# Mutations in a nanobody designed against a DUF1040 family protein

The target is a DUF1040 family protein from Herbaspirillum sp. SJZ107.

Target sequence: MPTMRDPARIDEVLKLLREVWTLEPDLRLGQLIYNAARISEPGLSDVFSIEDSSLYKGLARYLEQIQVDRSLKPTNE

Starting nanobody, numbered sequentially along the chain: EVQLVESGGGLVQAGGSLRLSCAASGFTSRRQFYYWYRQAPGKEREWVAAIDARSSFEYADSVKGRFTISRDNSKNTVYLQMNSLKPEDTAVYYCNVLDLPWGELVKFYWGQGTQVTVSS

This is the structural model for those sequences.
């Protein structure tokens, strides 16, 4: 059967995934995906069920949090 | 040890306001996402609001326009300003935090909850 999902999403998701994973290289890919899924859907009990658009949103929020964390000045207190 | 402490609950008349606080401590980084949930007697816990790193926020439809979530990163504290309160807002309110330690799986923390009671 033909796919009903837009193949153009693949490059977009993979580009963002690579960007986040590059900043979190000590994570295994499955852990990265799980973390991103839980950010977008914190009540999620089954990563198998997440839609690609929701995972993309989670990855985007993950990237923003990493960037904010890295841009903060070191604190002595 | 990670601790989340909710405060600010209480008894208020319909139409009134309360501000809830969730003070977080014990995290080793600044990589947390904050959520508010509530649970009325006999009902399942339901999501209320979320805030992320860019102060982007989302709300459940039932509270839009009345509740505002905000955060103070310098104090590791998240707030829920609740205005125009209704009796149906009566619930225990819980702070929920997703923590993303470097190179690790996400960790979840829940506070003990703070009671909000809205009388007519």
């Amino acid at each position: 059967m033909p796919t009903m999902r837009d193949p153009a999403r693949i490059d977009e998701v993979l580009k963002l995934l690579r960007e986040v994973w590059t900043l979190e290289p000590d994570l295994r890919l499955g852990q990265l995906i799980y973390n991103a899924a839980r950010i977008s859907e914190p009540g999620l009990s089954d990563v198998f069920s997440i839609e690609d658009s929701s995972l993309y949103k989670g990855l985007a929020r993950y990237l923003e949090q990493i960037q904010v964390d890295r841009s903060l000045k070191p604190t002595n207190e | 040890e990670v601790q989340l402490v909710e405060s600010g609950g209480g008894l208020v008349q319909a139409g009134g306001s309360l501000r809830l606080s969730c003070a977080a401590s014990g995290f080793t980084s600044r990589r947390q996402f904050y959520y508010w949930y509530r649970q009325a007697p006999g009902k399942e816990r339901e999501w209320v609001a979320a805030i992320d790193a860019r102060s982007s926020f989302e709300y459940a439809d039932s509270v839009k326009g009345r509740f505002t979530i905000s955060r103070d990163n310098s104090k590791n504290t998240v707030y829920l300003q609740m205005n125009s309160l209704k009796p149906e807002d009566t619930a225990v309110y819980y702070c929920n935090v997703l923590d993303l330690p470097w190179g690790e799986l996400v960790k979840f923390y829940w506070g003990q909850g703070t009671q909000v009671t809205v009388s007519s």

All structures and binding effects described here are computed predictions, not measurements.

## Aromatic and charged positions in the binder loops

Phe33→Tyr, in CDR1, likely disfavors complex formation. It adds a hydroxyl to the ring, but neither this candidate nor the starting design has a reliably modelled binding mode, so contacts cannot explain the result. The starting design remains the current lead.

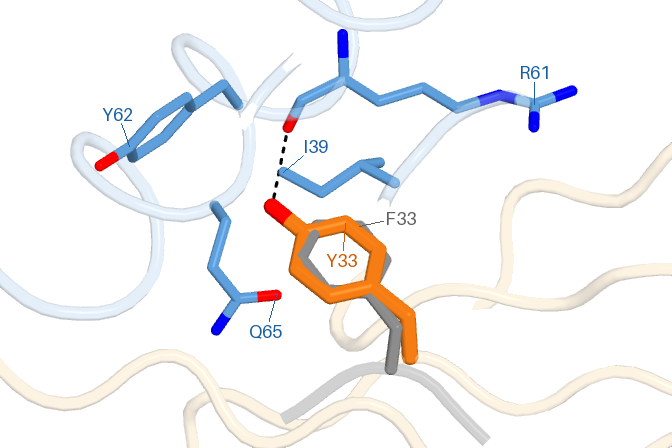
Phe33→Tyr near target Ile39, Arg61, Tyr62 and Gln65, with the old side chain gray, the new one orange and target residues blue. In every panel, a dashed line is a polar contact in that particular model; the discussion ignores those that don't recur across predictions.

All told, the CDR3 variant Phe108→Leu is predicted to bind no differently. Exchanging the ring for a smaller hydrophobic group leaves the binder's placement uncertain, and the mutation is not kept.

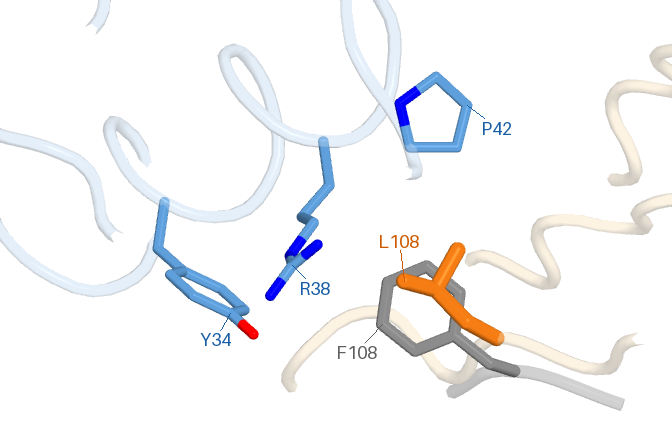
Phe108→Leu near target Tyr34, Arg38 and Pro42.

The model says Tyr35→Phe + Leu100→Arg + Gly103→Tyr + Phe108→Leu weakens the interface. The set removes a CDR1 hydroxyl and adds charge and bulk to CDR3. With placement still unresolved, no cause can be assigned, and the set is dropped.

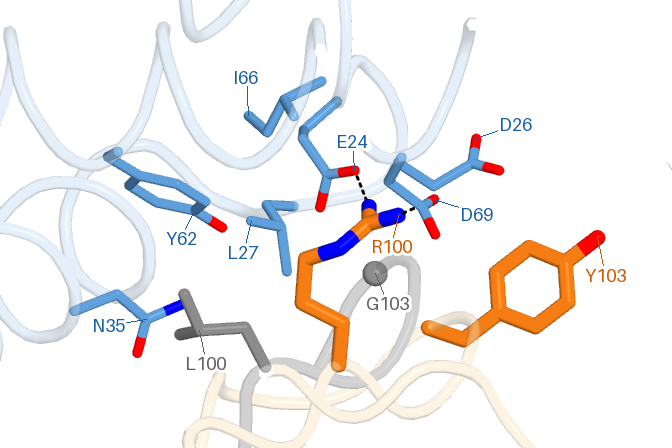
Leu100→Arg and Gly103→Tyr near target Glu24, Asp26, Asn35 and Tyr62.

With Arg31→Tyr + Asp52→Tyr + Glu104→Lys + Leu105→Arg, predicted affinity is neither gained nor lost. Charges change in all three CDRs, yet no dependable binding mode emerges, and the current lead stays.

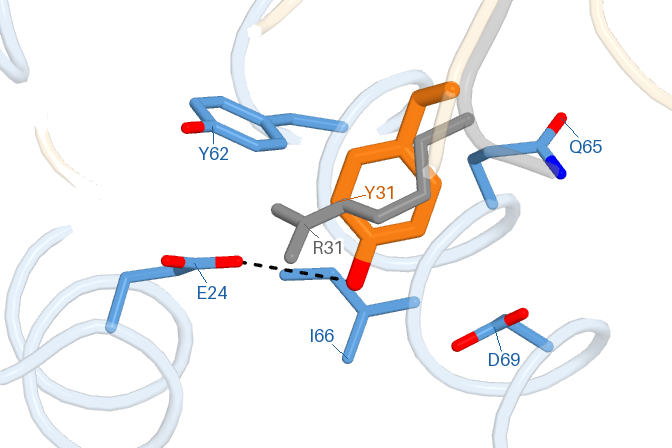
Arg31→Tyr near target Glu24, Tyr62, Gln65 and Asp69.

The predicted outcome for Trp102→Arg, in CDR3, is a large gain. The binder now has a defined position on the target. Arg102 lies near the like-charged target Arg70, which does not explain the improvement; removing the bulky indole may matter more than adding arginine. This candidate becomes the current lead.

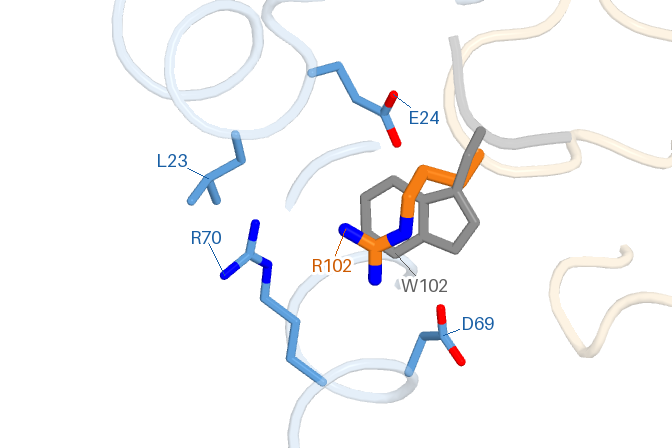
Trp102→Arg near target Leu23, Glu24, Asp69 and Arg70.

## CDR2 and the contacts around target Arg38 and Asp69

Ser55→Gly, in CDR2, likely leaves complex formation unaffected. Neither residue makes a persistent target contact, so there is apparently little to lose. Serine stays.

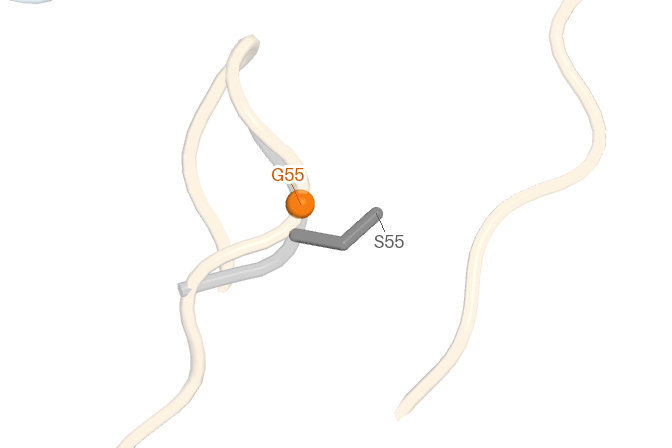
Ser55→Gly, with no target residue close enough to be drawn.

Overall, the Phe108→Glu variant is predicted to bind more strongly. The phenylalanine rests against target Arg38, whereas glutamate forms a salt bridge with it. Charge pairing plausibly outweighs both the lost ring contact and the separation of binder Leu98 from target Pro42. Glu108 joins the current lead.

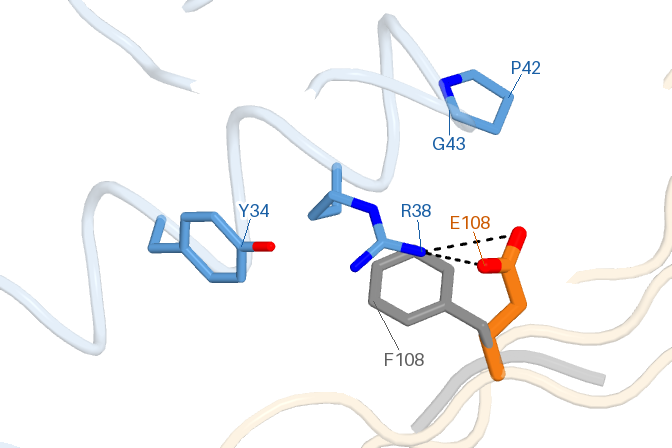
Phe108→Glu near target Tyr34, Arg38 and Pro42.

In the model, Arg31→Thr greatly weakens the interface. This CDR1 arginine forms salt bridges with target Glu24 and Asp69 and lies along Gln65, Ile66 and Asp69. Short, neutral threonine retains only the Gln65 contact, suggesting that reach and charge matter here. Arginine is retained.

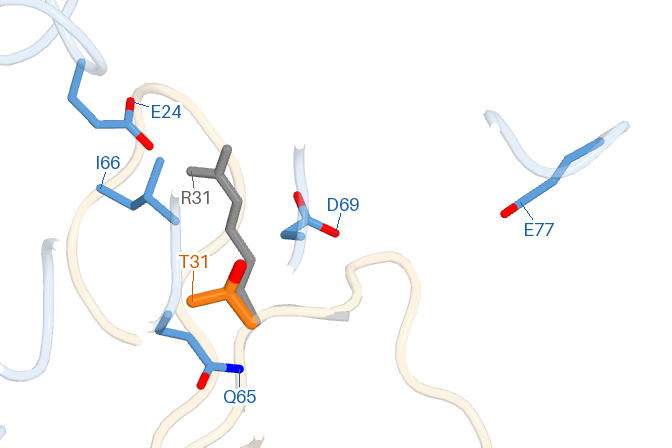
Arg31→Thr near target Glu24, Gln65, Ile66 and Asp69.

Ser56→Gly, in CDR2, neither raises nor lowers predicted affinity. The position has no lasting contact with the target before or after, and the current lead is unchanged.

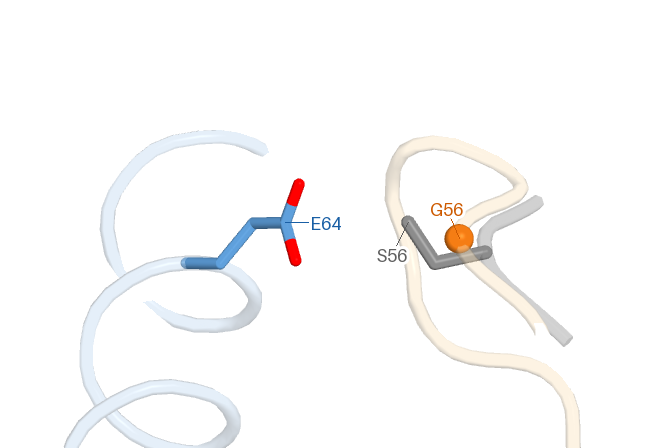
Ser56→Gly near target Glu64.

For Asp52→Gly + Ala53→Val + Ser56→Gly + Leu105→Ile, the computed outcome against the current lead is a gain. Removing Asp52 sacrifices a salt bridge with target Arg61 but also takes a negative charge away from target Glu64. Val53 keeps alanine's contacts with target Gln65 and Val68 and extends to Glu64. Gly56 only grazes target Arg61, against which binder Glu58 now settles. In CDR3, Ile105 stays on target Tyr34 but gives up Gln31.

Reduced repulsion and a closer CDR2 fit are possible reasons, but no single mutation can be credited, and Ser56→Gly alone is neutral. All four are carried forward.

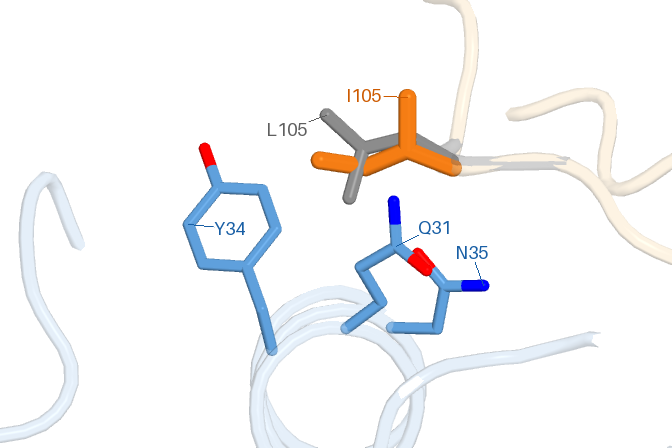
Leu105→Ile near target Gln31, Tyr34 and Asn35.

## The surface around target Ile39 and Pro42

Tyr35→Leu, in CDR1, likely disfavors complex formation. Tyrosine hydrogen-bonds to the backbone of target Ile39 and contacts Pro42; leucine, lacking a hydroxyl, preserves only the latter. Binder Tyr37 also leaves target Pro42, and binder Arg30 loses its salt bridge with target Asp69. The missing hydrogen bond is a plausible cause, and Tyr35 stays.

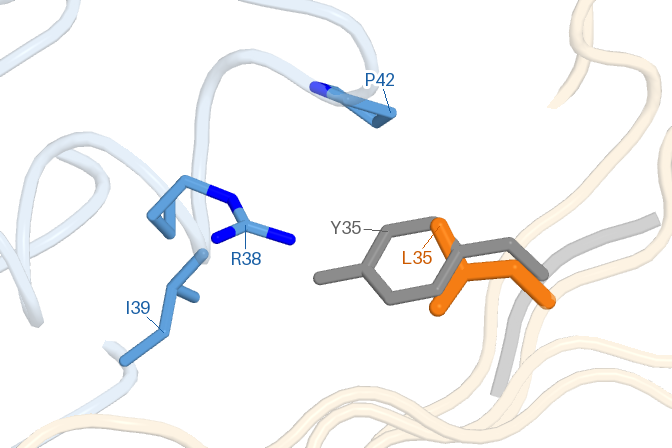
Tyr35→Leu near target Arg38, Ile39 and Pro42.

On balance, the CDR3 variant Leu98→Lys is expected to bind more weakly. Both side chains lie against target Arg38, but lysine brings a positive charge that probably repels it. Binder Tyr37 gains a hydrogen bond to the target Pro42 backbone, while binder Arg30 loses its salt bridge with target Asp69 and binder Arg31 parts from target Gln65. The mutation is discarded.

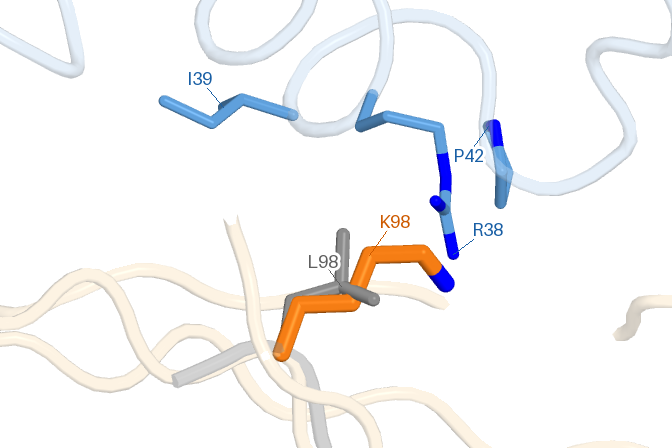
Leu98→Lys near target Arg38, Ile39 and Pro42.

## CDR1 and its neighboring contacts

The model says Arg30→Pro leaves the strength of the interface about intact. Arg30 hydrogen-bonds through its backbone to target Gln65, bonds to the backbones of Asp69 and Lys73, and forms a salt bridge with Asp69. Proline keeps only arginine's close contacts with Asp69 and Leu72, and binder Gln32 loses its backbone hydrogen bond to target Gln65.

These polar contacts may be dispensable, or proline's rigidity may compensate. Either way, the loss of the Arg30 salt bridge is a doubtful explanation for the Tyr35→Leu and Leu98→Lys results. The current lead keeps Arg30.

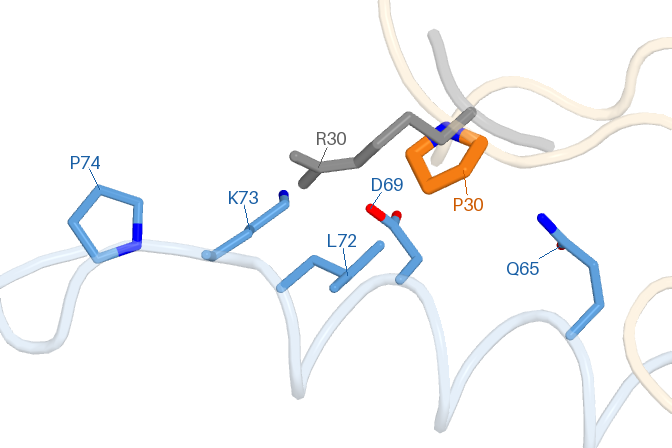
Arg30→Pro near target Gln65, Asp69, Leu72 and Lys73.

As a result of Tyr35→Ile, predicted affinity is lost. Like leucine, isoleucine touches target Pro42 but cannot hydrogen-bond to the Ile39 backbone. Binder Tyr37 again leaves target Pro42, and binder Arg30 trades its salt bridge with target Asp69 for a backbone hydrogen bond. Hydrophobic contact alone appears insufficient at position 35, and tyrosine remains.

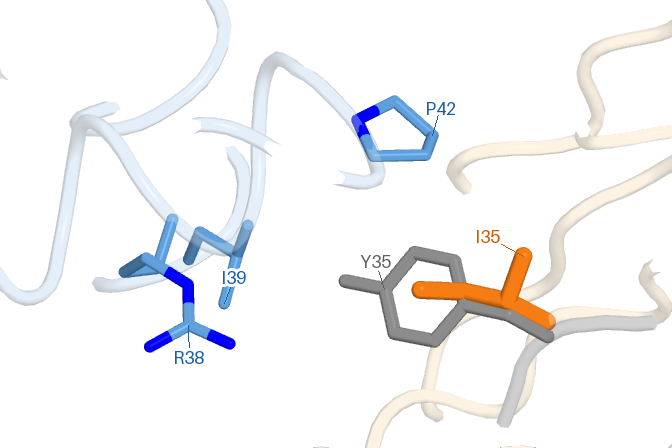
Tyr35→Ile near target Arg38, Ile39 and Pro42.

Relative to the current lead, the predicted outcome for Arg31→Phe is a large loss. The ring preserves the contacts with target Gln65, Ile66 and Asp69 and adds Tyr62, but cannot form the salt bridges with Glu24 and Asp69. Binder Val53 gains a backbone hydrogen bond to target Gln65, while binder Arg30 and Arg54 lose close contact with target Leu72 and Glu64, respectively.

Together with the threonine result, this suggests that bulk cannot replace positive charge, and Arg31 stays. The earlier neutral set containing Arg31→Tyr says little against this, since it has no defined interface to disrupt.

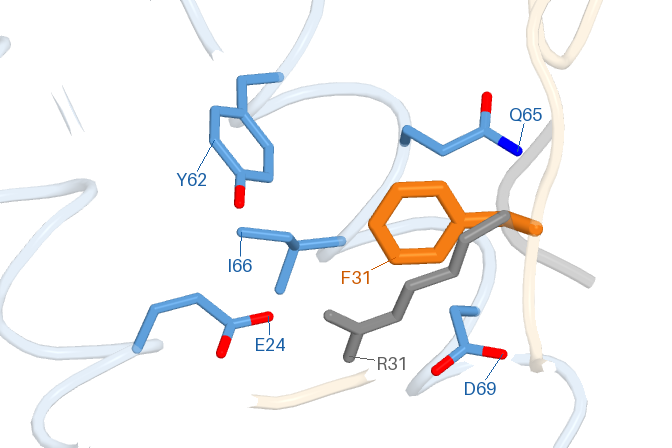
Arg31→Phe near target Glu24, Tyr62, Gln65, Ile66 and Asp69.

Arg30→Gly + Arg31→Leu + Tyr35→Asp + Val106→Trp likely disfavors complex formation strongly. Gly30 scarcely reaches target Asp69, and Leu31 makes the same contacts as phenylalanine, again without salt bridges. Asp35 abandons target Ile39 and Pro42 to pair with Arg61. In CDR3, Trp106 stays against target Tyr34 and Arg38 but lacks valine's backbone hydrogen bond to Asn35.

The binder also shifts: its Leu98 meets target Ile39, while its Gln32, Arg54 and Glu58 lose contacts. The result fits the single mutations at positions 31 and 35, although the causes cannot be separated. The set is rejected.

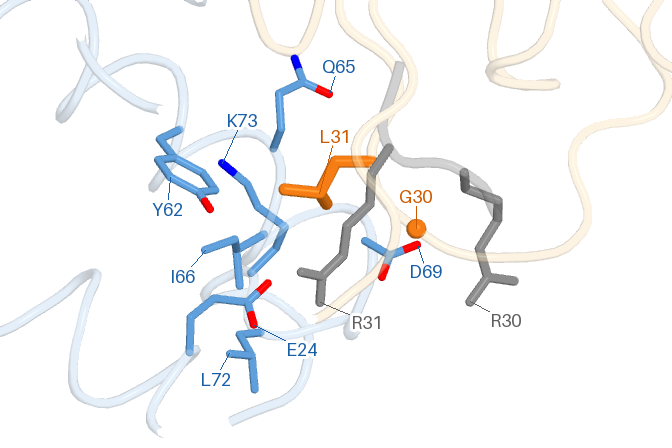
Arg31→Leu and Arg30→Gly near target Glu24, Gln65, Asp69 and Leu72.

All told, the Arg30→Lys + Leu100→Phe + Arg102→His + Ile105→Phe variant is predicted to bind more weakly. Lys30 makes backbone hydrogen bonds to target Gln65 and Asp69 but loses the salt bridge and the contacts with Leu72 and Lys73. Phe100 meets target Asn35, Ile39 and Tyr62, as leucine does. His102 exchanges the like-charge encounter with target Arg70 for a hydrogen bond to Glu24, and Phe105 adds target Gln31 to its Tyr34 contact.

Elsewhere, binder Val53 gains a backbone hydrogen bond, Arg31 and Tyr37 lose contacts, and Glu58 loses its salt bridge with target Lys57. The larger rings may disturb the fit, but no mutation is isolated, and none is kept.

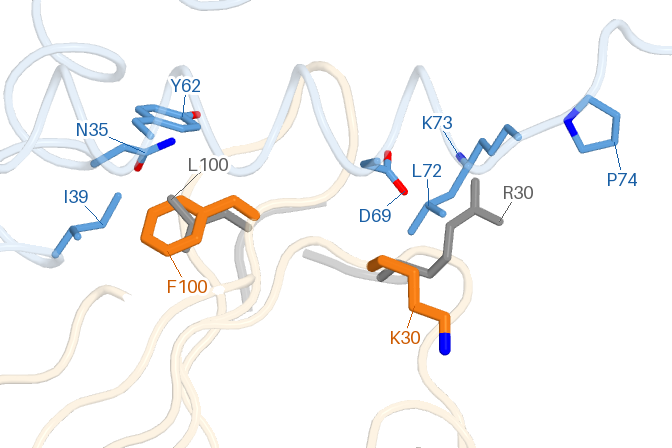
Arg30→Lys and Leu100→Phe near target Asn35, Ile39, Tyr62, Asp69 and Leu72.

## The complete interface

The best design carries Asp52→Gly + Ala53→Val + Ser56→Gly + Trp102→Arg + Leu105→Ile + Phe108→Glu. It is predicted to bind far better than the starting nanobody, with a confidently modelled interface.

Final sequence: EVQLVESGGGLVQAGGSLRLSCAASGFTSRRQFYYWYRQAPGKEREWVAAIGVRSGFEYADSVKGRFTISRDNSKNTVYLQMNSLKPEDTAVYYCNVLDLPRGEIVKEYWGQGTQVTVSS

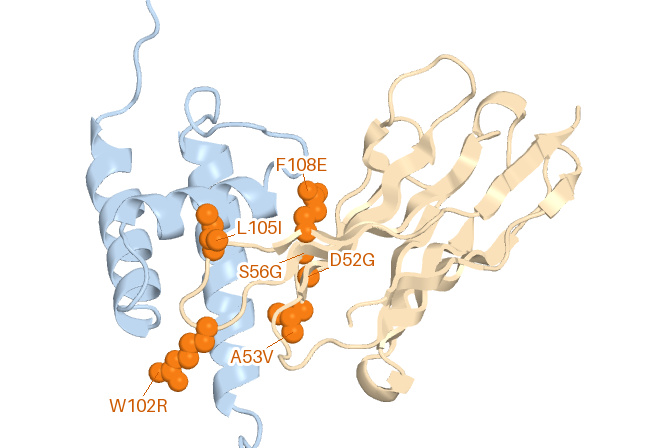
The final complex, with the target pale blue, the binder pale orange and side chains that differ from the start as orange spheres.

## What the target wants from a binder

The predictions favor complementary charges at specific sites. Binder position 31 needs a long, positive side chain to reach target Glu24 and Asp69. Near target Arg38, glutamate is preferred at binder position 108, and leucine over lysine at 98. Position 35 favors tyrosine, which can both touch target Pro42 and hydrogen-bond to the Ile39 backbone.

Hydrophobic residues support these contacts in the model, although their individual contributions are less well established. Binder Phe33 and Leu100 cover target Ile39, binder Ile105 and Val106 meet target Tyr34, and binder Val53 lies against the target helix from Glu64 to Val68. Binder Arg54 pairs with target Glu64, and binder Glu58 with target Lys57 and Arg61. Binder position 30 tolerates proline, and 55 and 56 tolerate glycine where tested.

The predictions argue against a neutral side chain at binder position 31, an aliphatic one at 35 and a positive charge at 98. They also favor replacing tryptophan at 102, the largest single improvement, although the contacts leave its reason open.